Scientist: The target is a Stachybotrys protein annotated as containing a ubiquitin 3 binding protein But2 C-terminal domain.

Target sequence: MRLTAIILTLAGSALALPVAEPIEPAFTAVTHSGSGCPQDTSVESIDGGKSYKIHGFSSRAPGPDTTQNCALHLNAGGQSKLQLSLKHATVRAHGYFPSGAGLTYYLTNFWTSQPANTGTTTGTWTNSGGTINGPLVVEIEVPADERVWSKCGETDIMNPNFRVVLQDTGYYGTRNSLVTTETLTYVWREC

Starting 65-residue minibinder: MSEEERELLQRLLEEARRRSGGKAELFPVYVLRIHPDGSTSFWRDPDTWVIRDEKEAYVIPFEHE

Predicted structure:
């Protein structure tokens, strides 16, 4: 007996709702740049290209490293009738922030074929509690009106860039075994 | 946190301490969320812990509702 007979008995609903299978972006090449991840430092792709270990990221205040950034350059394969954008970024690292210290976080993104079309998301945090000295996760969701979209169906380079600016005294980044790890999530839309 | 989760966490910490000569430590995880409007929220993540020593950091997520 065949499964097709069971399908016919479900005639009250759309048999094949066209639910596009979730498509993970295919990243064929990954490079990096920025003061927090210069090209001669290690950035390691993990979890099938969803996350990146940024071994050399180290922002420290006071001093010349108070501001640090890491841009990833992700060659993303296009999908017919779809456009891709960055939805969310999560960074996990070591944070040291005594009371009154803090950071400003920037996430910018653009597509190499459209460099004038740049989205920026930012937030500022000041620690009003006791000293933080350990794992600190920074989560940022890109507002819908700051999302920048690839051209329809086209392969292109996405350039997400996170930047940390420390206020007074503090640290954010890789420390010993706790390696700065950035996880990115994406959204597709029909075009 | 359930008693079972606490016991698992303690066993993982003890194993990590054995491998590291007593140097592994347990850390709570803090989260800074930057909202679409630029405002921020800050809290301790009740579901996630980190055990780390000189060589390894191990993220331990517990599933709560």
């Amino acid at each position: 007996m065949r499964l097709t007979a069971i399908i016919l008995t479900l005639a009250g609903s759309a048999l094949a709702l066209p639910v596009a299978e979730p498509i993970e972006p295919a990243f064929t090449a990954v490079t990096h740049s920025g003061s927090g991840c210069p090209q001669d430092t290690s950035v390691e792709s993990i979890d099938g290209g969803k996350s990146y270990k940024i071994h050399g990221f180290s922002s420290r205040a006071p001093g010349p490293d108070t501001t640090q950034n890491c841009a990833l350059h992700l060659n993303a394969g296009g999908q017919s009738k779809l456009q891709l954008s960055l939805k969310h970024a999560t960074v996990r690292a070591h944070g040291y922030f005594p009371s009154g210290a803090g950071l400003t976080y920037y996430l910018t993104n653009f597509w190499t074929s459209q460099p004038a079309n740049t989205g920026t998301t930012t937030g500022t945090w000041t620690n009003s509690g006791g000293t933080i000295n350990g794992p600190l996760v920074v989560e940022i969701e890109v507002p819908a009106d700051e999302r920048v979209w690839s051209k329809c169906g086209e392969t292109d380079i996405m350039n997400p860039n996170f930047r940390v600016v420390l206020q007074d005294t503090g640290y954010y980044g890789t420390r010993n075994s706790l390696v700065t790890t950035e996880t990115l999530t994406y959204v597709w839309r029909e075009c | 946190m359930s008693e079972e989760e606490r016991e698992l966490l303690q066993r993982l910490l003890e194993e990590a301490r054995r491998r590291s000569g007593g140097k592994a430590e347990l850390f709570p995880v803090y989260v800074l969320r930057i909202h679409p409007d630029g405002s921020t929220s800050f809290w301790r993540d009740p579901d996630t812990w980190v055990i780390r020593d000189e060589k390894e950091a191990y993220v331990i997520p517990f599933e709560h509702e």

Where does the binder sit?

Colleague: Its first strand pairs with the target's backbone at Pro135, Val137 and Glu139. Beside that lies a hydrophobic patch of target Leu103, Trp125, Ile132 and Val138, while another part of the binder reaches target His94, Ser177 and Leu178. All structures and binding outcomes here are computed estimates, and none has been measured.

Scientist: Each step changes the baseline, the best binder so far. Take glycine 38 to asparagine, phenylalanine 42 to isoleucine and valine 59 to aspartate. Gly38 grazes target residues 122 to 124, Phe42 rests on target Trp125 and Ile132, and Val59 has no steady contact. Is weaker binding predicted?

Colleague: Yes, much weaker binding is predicted, with no reliable pose. Losing the ring against Trp125 may matter, but the three changes can't be separated.

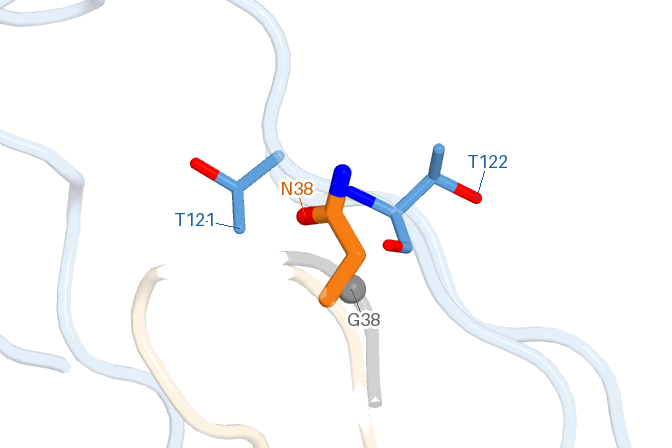
Glycine 38 to asparagine near target Thr121 and Thr122, with the old side chain gray, the new one orange and target residues blue. The close-ups each come from a single predicted structure, whose polar contacts are dashed; the text goes by what most predictions agree on, which may be fewer bonds.

Scientist: Next are tyrosine 30 to alanine, leucine 32 to valine and phenylalanine 42 to leucine. On the pairing strand, Tyr30 contacts target Ile132, and Leu32 meets target Leu103, Trp125 and Val138. Phe42 adjoins them from the second strand. Does this retain, exceed or fall short of the baseline's predicted binding?

Colleague: It is predicted to fall far short, and its placement is uncertain. All three side chains shrink, probably leaving the hydrophobic patch poorly covered.

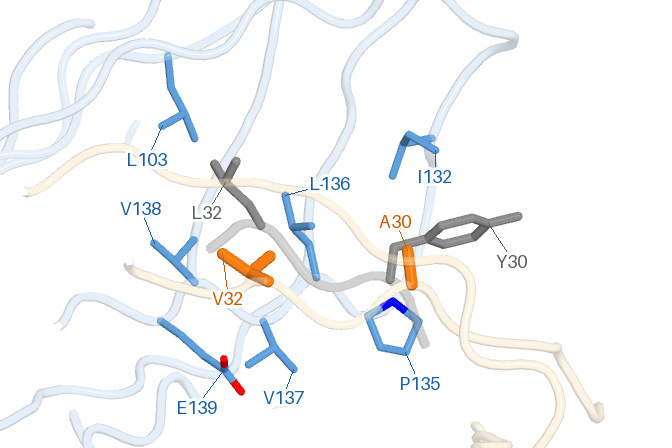
Leucine 32 to valine and tyrosine 30 to alanine, overlaid on the baseline pose near target Leu103, Ile132 and Val138.

Scientist: Assume leucine 32 to phenylalanine, arginine 33 to tyrosine and isoleucine 34 to phenylalanine. Leu32 sits in that patch, Arg33 forms a salt bridge with target Glu139, and Ile34 touches target Tyr105, Gly123 and Ile140. Is binding predicted to drop?

Colleague: Yes, sharply, and no convincing complex emerges. The salt bridge becomes impossible, and three consecutive rings may crowd the strand, though no single change can be blamed.

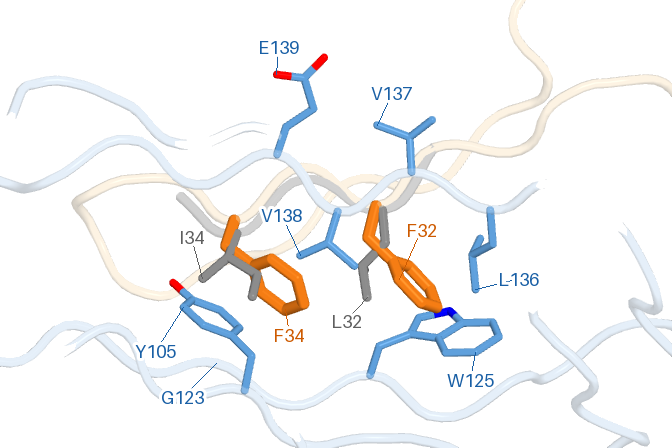
Isoleucine 34 to phenylalanine and leucine 32 to phenylalanine beside target Tyr105, Gly123 and Trp125.

Scientist: What about isoleucine 34 to proline alone? Besides its packing, Ile34 makes a backbone hydrogen bond to target Glu139. Is that an improvement?

Colleague: No, predicted binding is neither better nor worse, so Ile34 stays. Proline lacks an amide hydrogen and loses that bond, but still touches target Tyr105 and Ile140. Binder Thr40 gains a hydrogen bond to Tyr105, which may help offset this and some lost packing nearby.

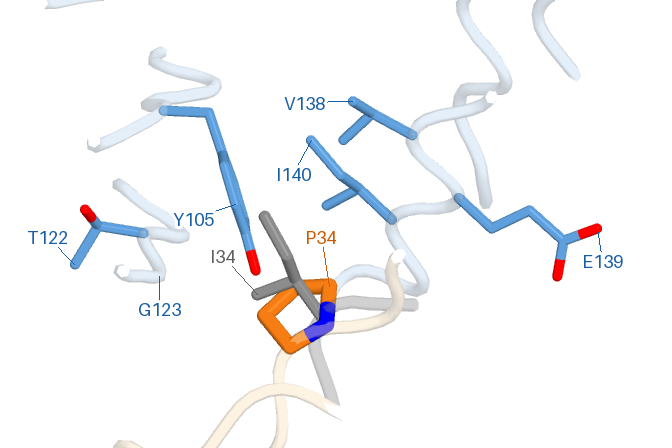
Isoleucine 34 to proline among target Tyr105, Glu139 and Ile140.

Scientist: Consider tyrosine 30 to alanine, isoleucine 34 to valine and aspartate 53 to tyrosine. The first two pack against target Ile132 and Ile140, respectively, and the loop residue Asp53 has a backbone hydrogen bond with target Ser177. Is modelled affinity enhanced?

Colleague: No, predicted affinity is greatly diminished, without a dependable pose. Both variants with Ala30 fare badly, suggesting the ring matters, but neither isolates it.

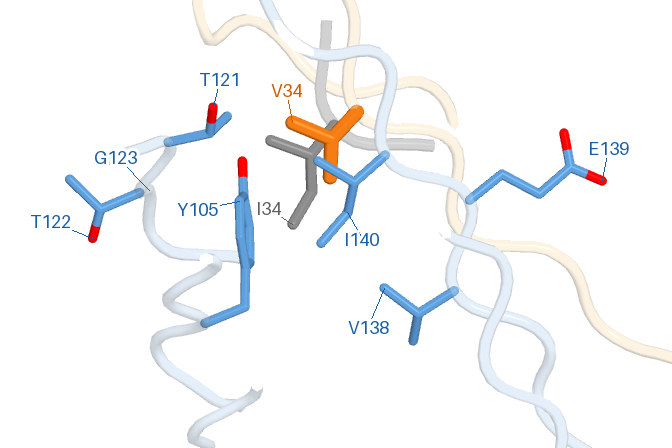
Isoleucine 34 to valine near target Tyr105, Gly123 and Ile140.

Scientist: Choose a label for proline 28 to valine: beneficial, detrimental or neutral. Pro28, early in the first strand, only brushes target Pro135.

Colleague: Neutral, by prediction, and it isn't kept. Valine is just as peripheral, which probably explains the result. Binder Arg52 loses its packing on target Leu178 at no evident cost.

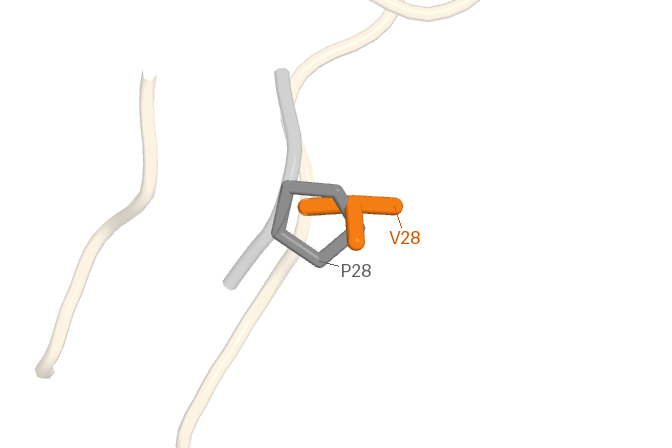
Proline 28 to valine, with no target residue close enough to be drawn.

Scientist: Take leucine 32 to arginine alone, where Leu32 nestles among target Leu103, Trp125 and Val138. Would you expect it to bind less well?

Colleague: Yes, far weaker binding is predicted, and the binder finds no trustworthy position. This single change implicates position 32 directly. Burying a charge among nonpolar side chains likely costs too much in lost hydration.

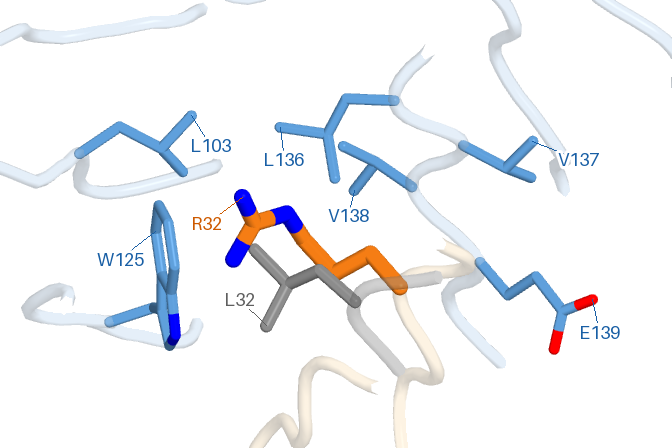
Leucine 32 to arginine, overlaid on the baseline pose beside target Leu103, Trp125 and Val138.

Scientist: Now try leucine 32 to glutamate, valine 50 to glutamate and arginine 52 to lysine. Leu32 occupies the patch. On the third strand, Val50 contacts target Pro135, while Arg52 hydrogen-bonds to target His94 and leans on Leu178. How does computed binding compare?

Colleague: It falls far short in the prediction, with the docking unresolved. Two nonpolar contacts become acidic. That fits a patch that dislikes charge of either sign, although the other changes may contribute.

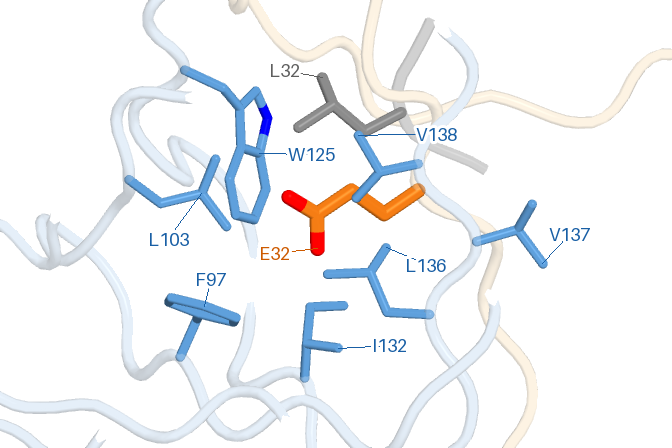
Leucine 32 to glutamate, overlaid on the baseline pose near target Phe97, Leu103 and Trp125.

Scientist: Suppose isoleucine 34 to phenylalanine, phenylalanine 42 to arginine and glutamate 54 to proline. Ile34 lies against target Tyr105, Phe42 against target Trp125, and the loop residue Glu54 skims target Ser177. Does predicted binding drop?

Colleague: Yes, steeply, and no pose is credible. Arginine brings charge to the hydrophobic patch, a plausible cause, but extra bulk at 34 or a stiffened loop could also hurt.

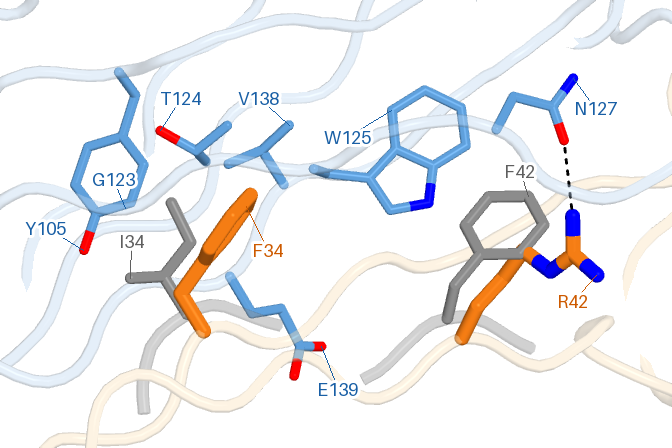
Isoleucine 34 to phenylalanine and phenylalanine 42 to arginine near target Tyr105, Gly123 and Trp125.

Scientist: Does glutamate 54 to aspartate, at that glancing contact with target Ser177, represent an improvement?

Colleague: No, modelled binding is about the same, and the baseline stands. Aspartate keeps the charge and hardly meets the target either. Binder Arg52 gains a hydrogen bond to the backbone of target Arg175, without apparent benefit.

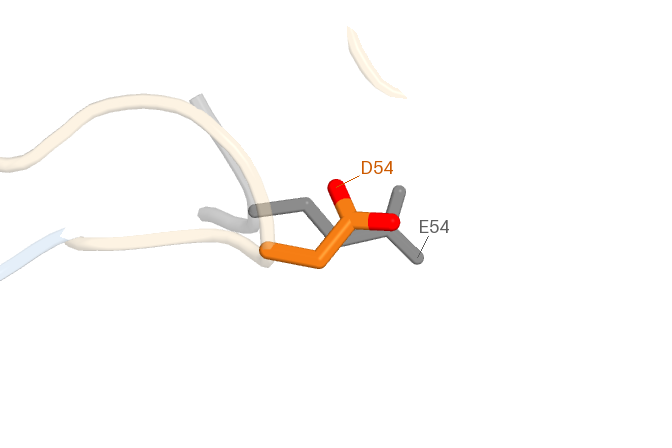
Glutamate 54 to aspartate, with no target residue near enough to be shown.

Scientist: Next come leucine 32 to alanine, threonine 40 to serine and phenylalanine 42 to valine. Leu32 and Phe42 flank target Trp125, and Thr40, on the second strand, touches target Gly123. Is predicted affinity enhanced?

Colleague: No, computed affinity is much lower, with no well-defined complex. Each change removes carbon, so together they probably leave a gap around Trp125.

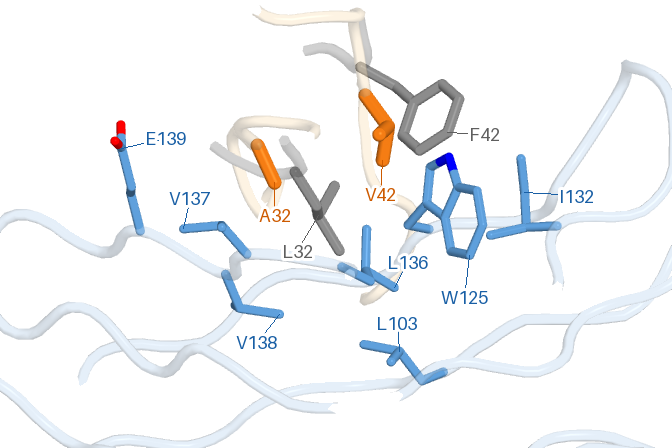
Leucine 32 to alanine and phenylalanine 42 to valine, overlaid on the baseline pose near target Leu103, Trp125 and Ile132.

Scientist: How would you label valine 29 to isoleucine, arginine 33 to asparagine and proline 36 to isoleucine? Val29 grazes target Pro135 and Val137, Arg33 pairs with target Glu139, and Pro36, in the following loop, rests on target Glu141 and Pro143.

Colleague: Predicted to be strongly detrimental, with the binding mode uncertain. Asparagine can't form the salt bridge, and removing proline may loosen the loop. Either could be responsible.

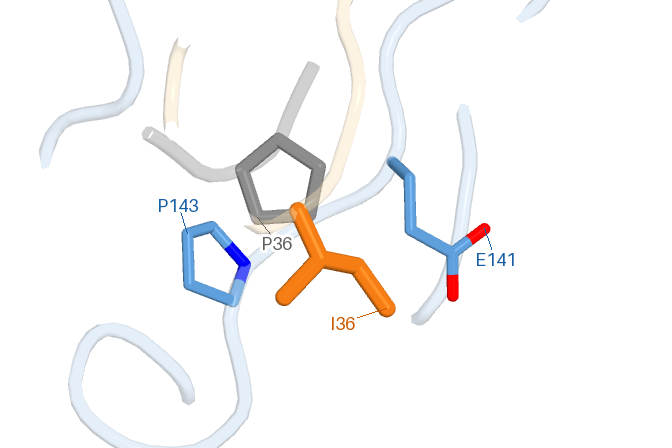
Proline 36 to isoleucine beside target Glu141 and Pro143.

Scientist: Take phenylalanine 27 to glutamate. Phe27, at the start of the first strand, packs against target Pro135. Is this variant predicted to bind less well?

Colleague: No, better binding is predicted, and Glu27 joins the baseline. It still contacts Pro135, and binder Arg52 gains a hydrogen bond to the backbone of target Arg175. That bond also appears with Asp54, to no advantage, so the contacts don't really explain the gain. This edge position may simply suit a polar residue.

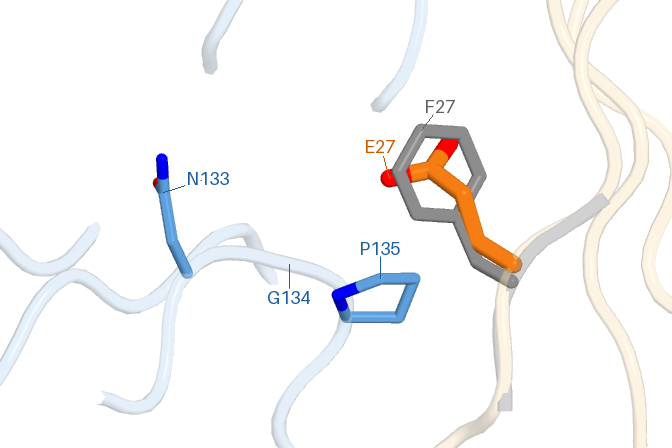
Phenylalanine 27 to glutamate near target Asn133, Gly134 and Pro135.

Scientist: From there, consider valine 31 to threonine, leucine 32 to phenylalanine and arginine 52 to glutamine. Val31 touches target Glu139, Leu32 sits in the patch, and Arg52 bonds to target His94 and Arg175. Is modelled binding retained, exceeded or reduced?

Colleague: It is predicted to fall far below the baseline. Thr31 touches target Val137 and Glu139, and Phe32 keeps leucine's contacts while adding target Gly123 and Thr124. Gln52, however, loses both hydrogen bonds and its packing on target Leu178. That looks the likeliest cause, though it isn't isolated.

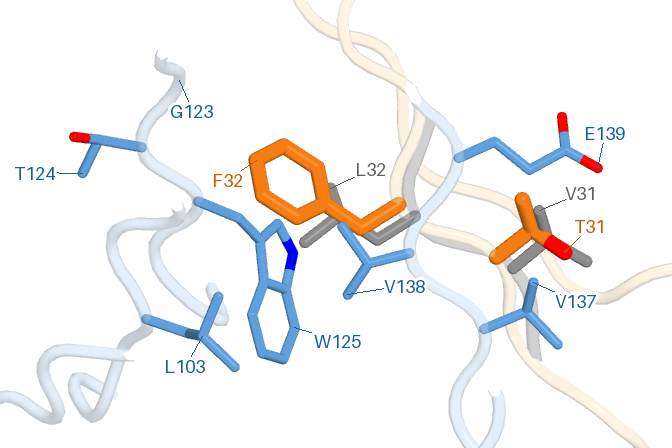
Leucine 32 to phenylalanine and valine 31 to threonine among target Leu103, Trp125, Val137 and Glu139.

Scientist: Assume glutamate 27 to phenylalanine, leucine 32 to tyrosine and proline 61 to aspartate. Glu27 contacts target Pro135, Leu32 meets target Leu103, Trp125 and Val138, and Pro61, in the tail, has no lasting contact. Is binding predicted to drop?

Colleague: Yes, by a large margin. Phe27 still touches Pro135 but undoes the earlier gain, and Asp61 finds no partner. Tyr32 hydrogen-bonds to the target backbone at Leu103 and residues 123 to 125, yet those bonds may not repay burying its hydroxyl. Its share of the loss is unclear.

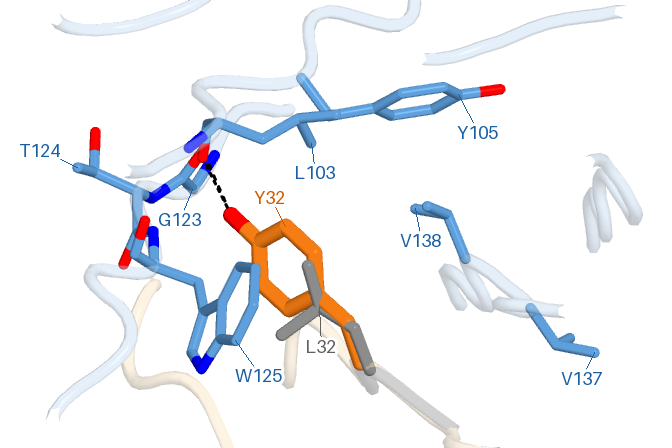
Leucine 32 to tyrosine near target Leu103, Gly123, Thr124 and Trp125.

Scientist: Try leucine 32 to phenylalanine, threonine 48 to arginine and valine 59 to phenylalanine. Leu32 is in the patch, while Thr48 on the third strand and Val59 on the fourth just brush target Arg92. Is this an improvement?

Colleague: Yes, a predicted improvement, and all three are kept. Phe32 again extends to target Gly123 and Thr124. Arg48 forms a salt bridge with target Glu139, and Phe59 packs against target Arg92, Pro135, Val137 and Leu178. Binder Glu63 also gains a salt bridge to Arg92. The credit is shared, but the earlier losses with Phe32 now look more likely to come from its companion changes.

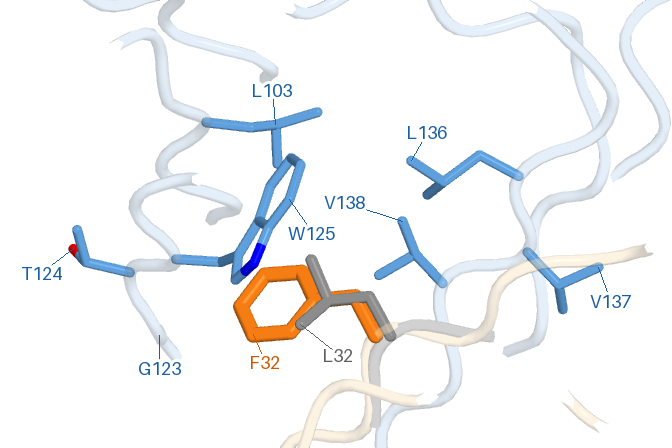
Leucine 32 to phenylalanine among target Leu103, Gly123, Trp125 and Val138.

Scientist: Which design is best overall?

Colleague: That one, carrying Glu27, Phe32, Arg48 and Phe59. Its interface is confidently modelled, and it is predicted to bind far better than the start.

Its sequence is: MSEEERELLQRLLEEARRRSGGKAELEPVYVFRIHPDGSTSFWRDPDRWVIRDEKEAYFIPFEHE

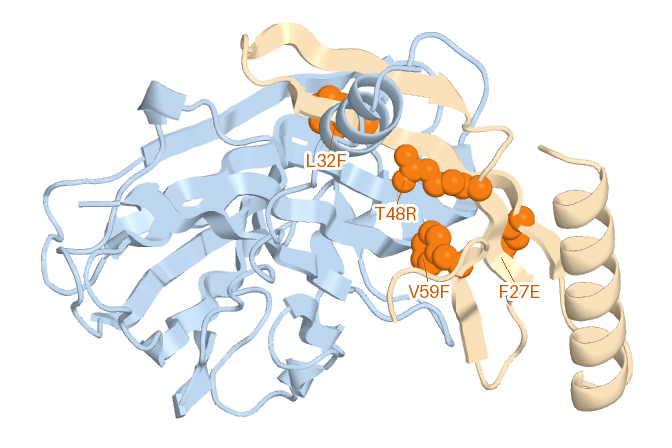
The final complex, with the target pale blue, the binder pale orange and side chains that differ from the start as orange spheres.

Scientist: So what does this target want from a binder?

Colleague: The predictions favor a strand paired with target residues 135 to 139, with large hydrophobic side chains over the neighboring patch: leucine or phenylalanine at binder position 32, backed by Tyr30 and Phe42. Isoleucine suits position 34, though proline is tolerated, and glutamate beats phenylalanine at 27.

The best design also sets Arg33 and Arg48 against target Glu139, Arg52 against target His94 and Arg175, and Phe59 across target Arg92 and Leu178, although these are never changed singly. The peripheral positions 28 and 54 accept the substitutions tried alone there.

Avoid charge at position 32, where the evidence is most direct. More tentatively, avoid tyrosine there, shrinking the hydrophobic side chains around target Trp125, and removing Arg33 or Arg52.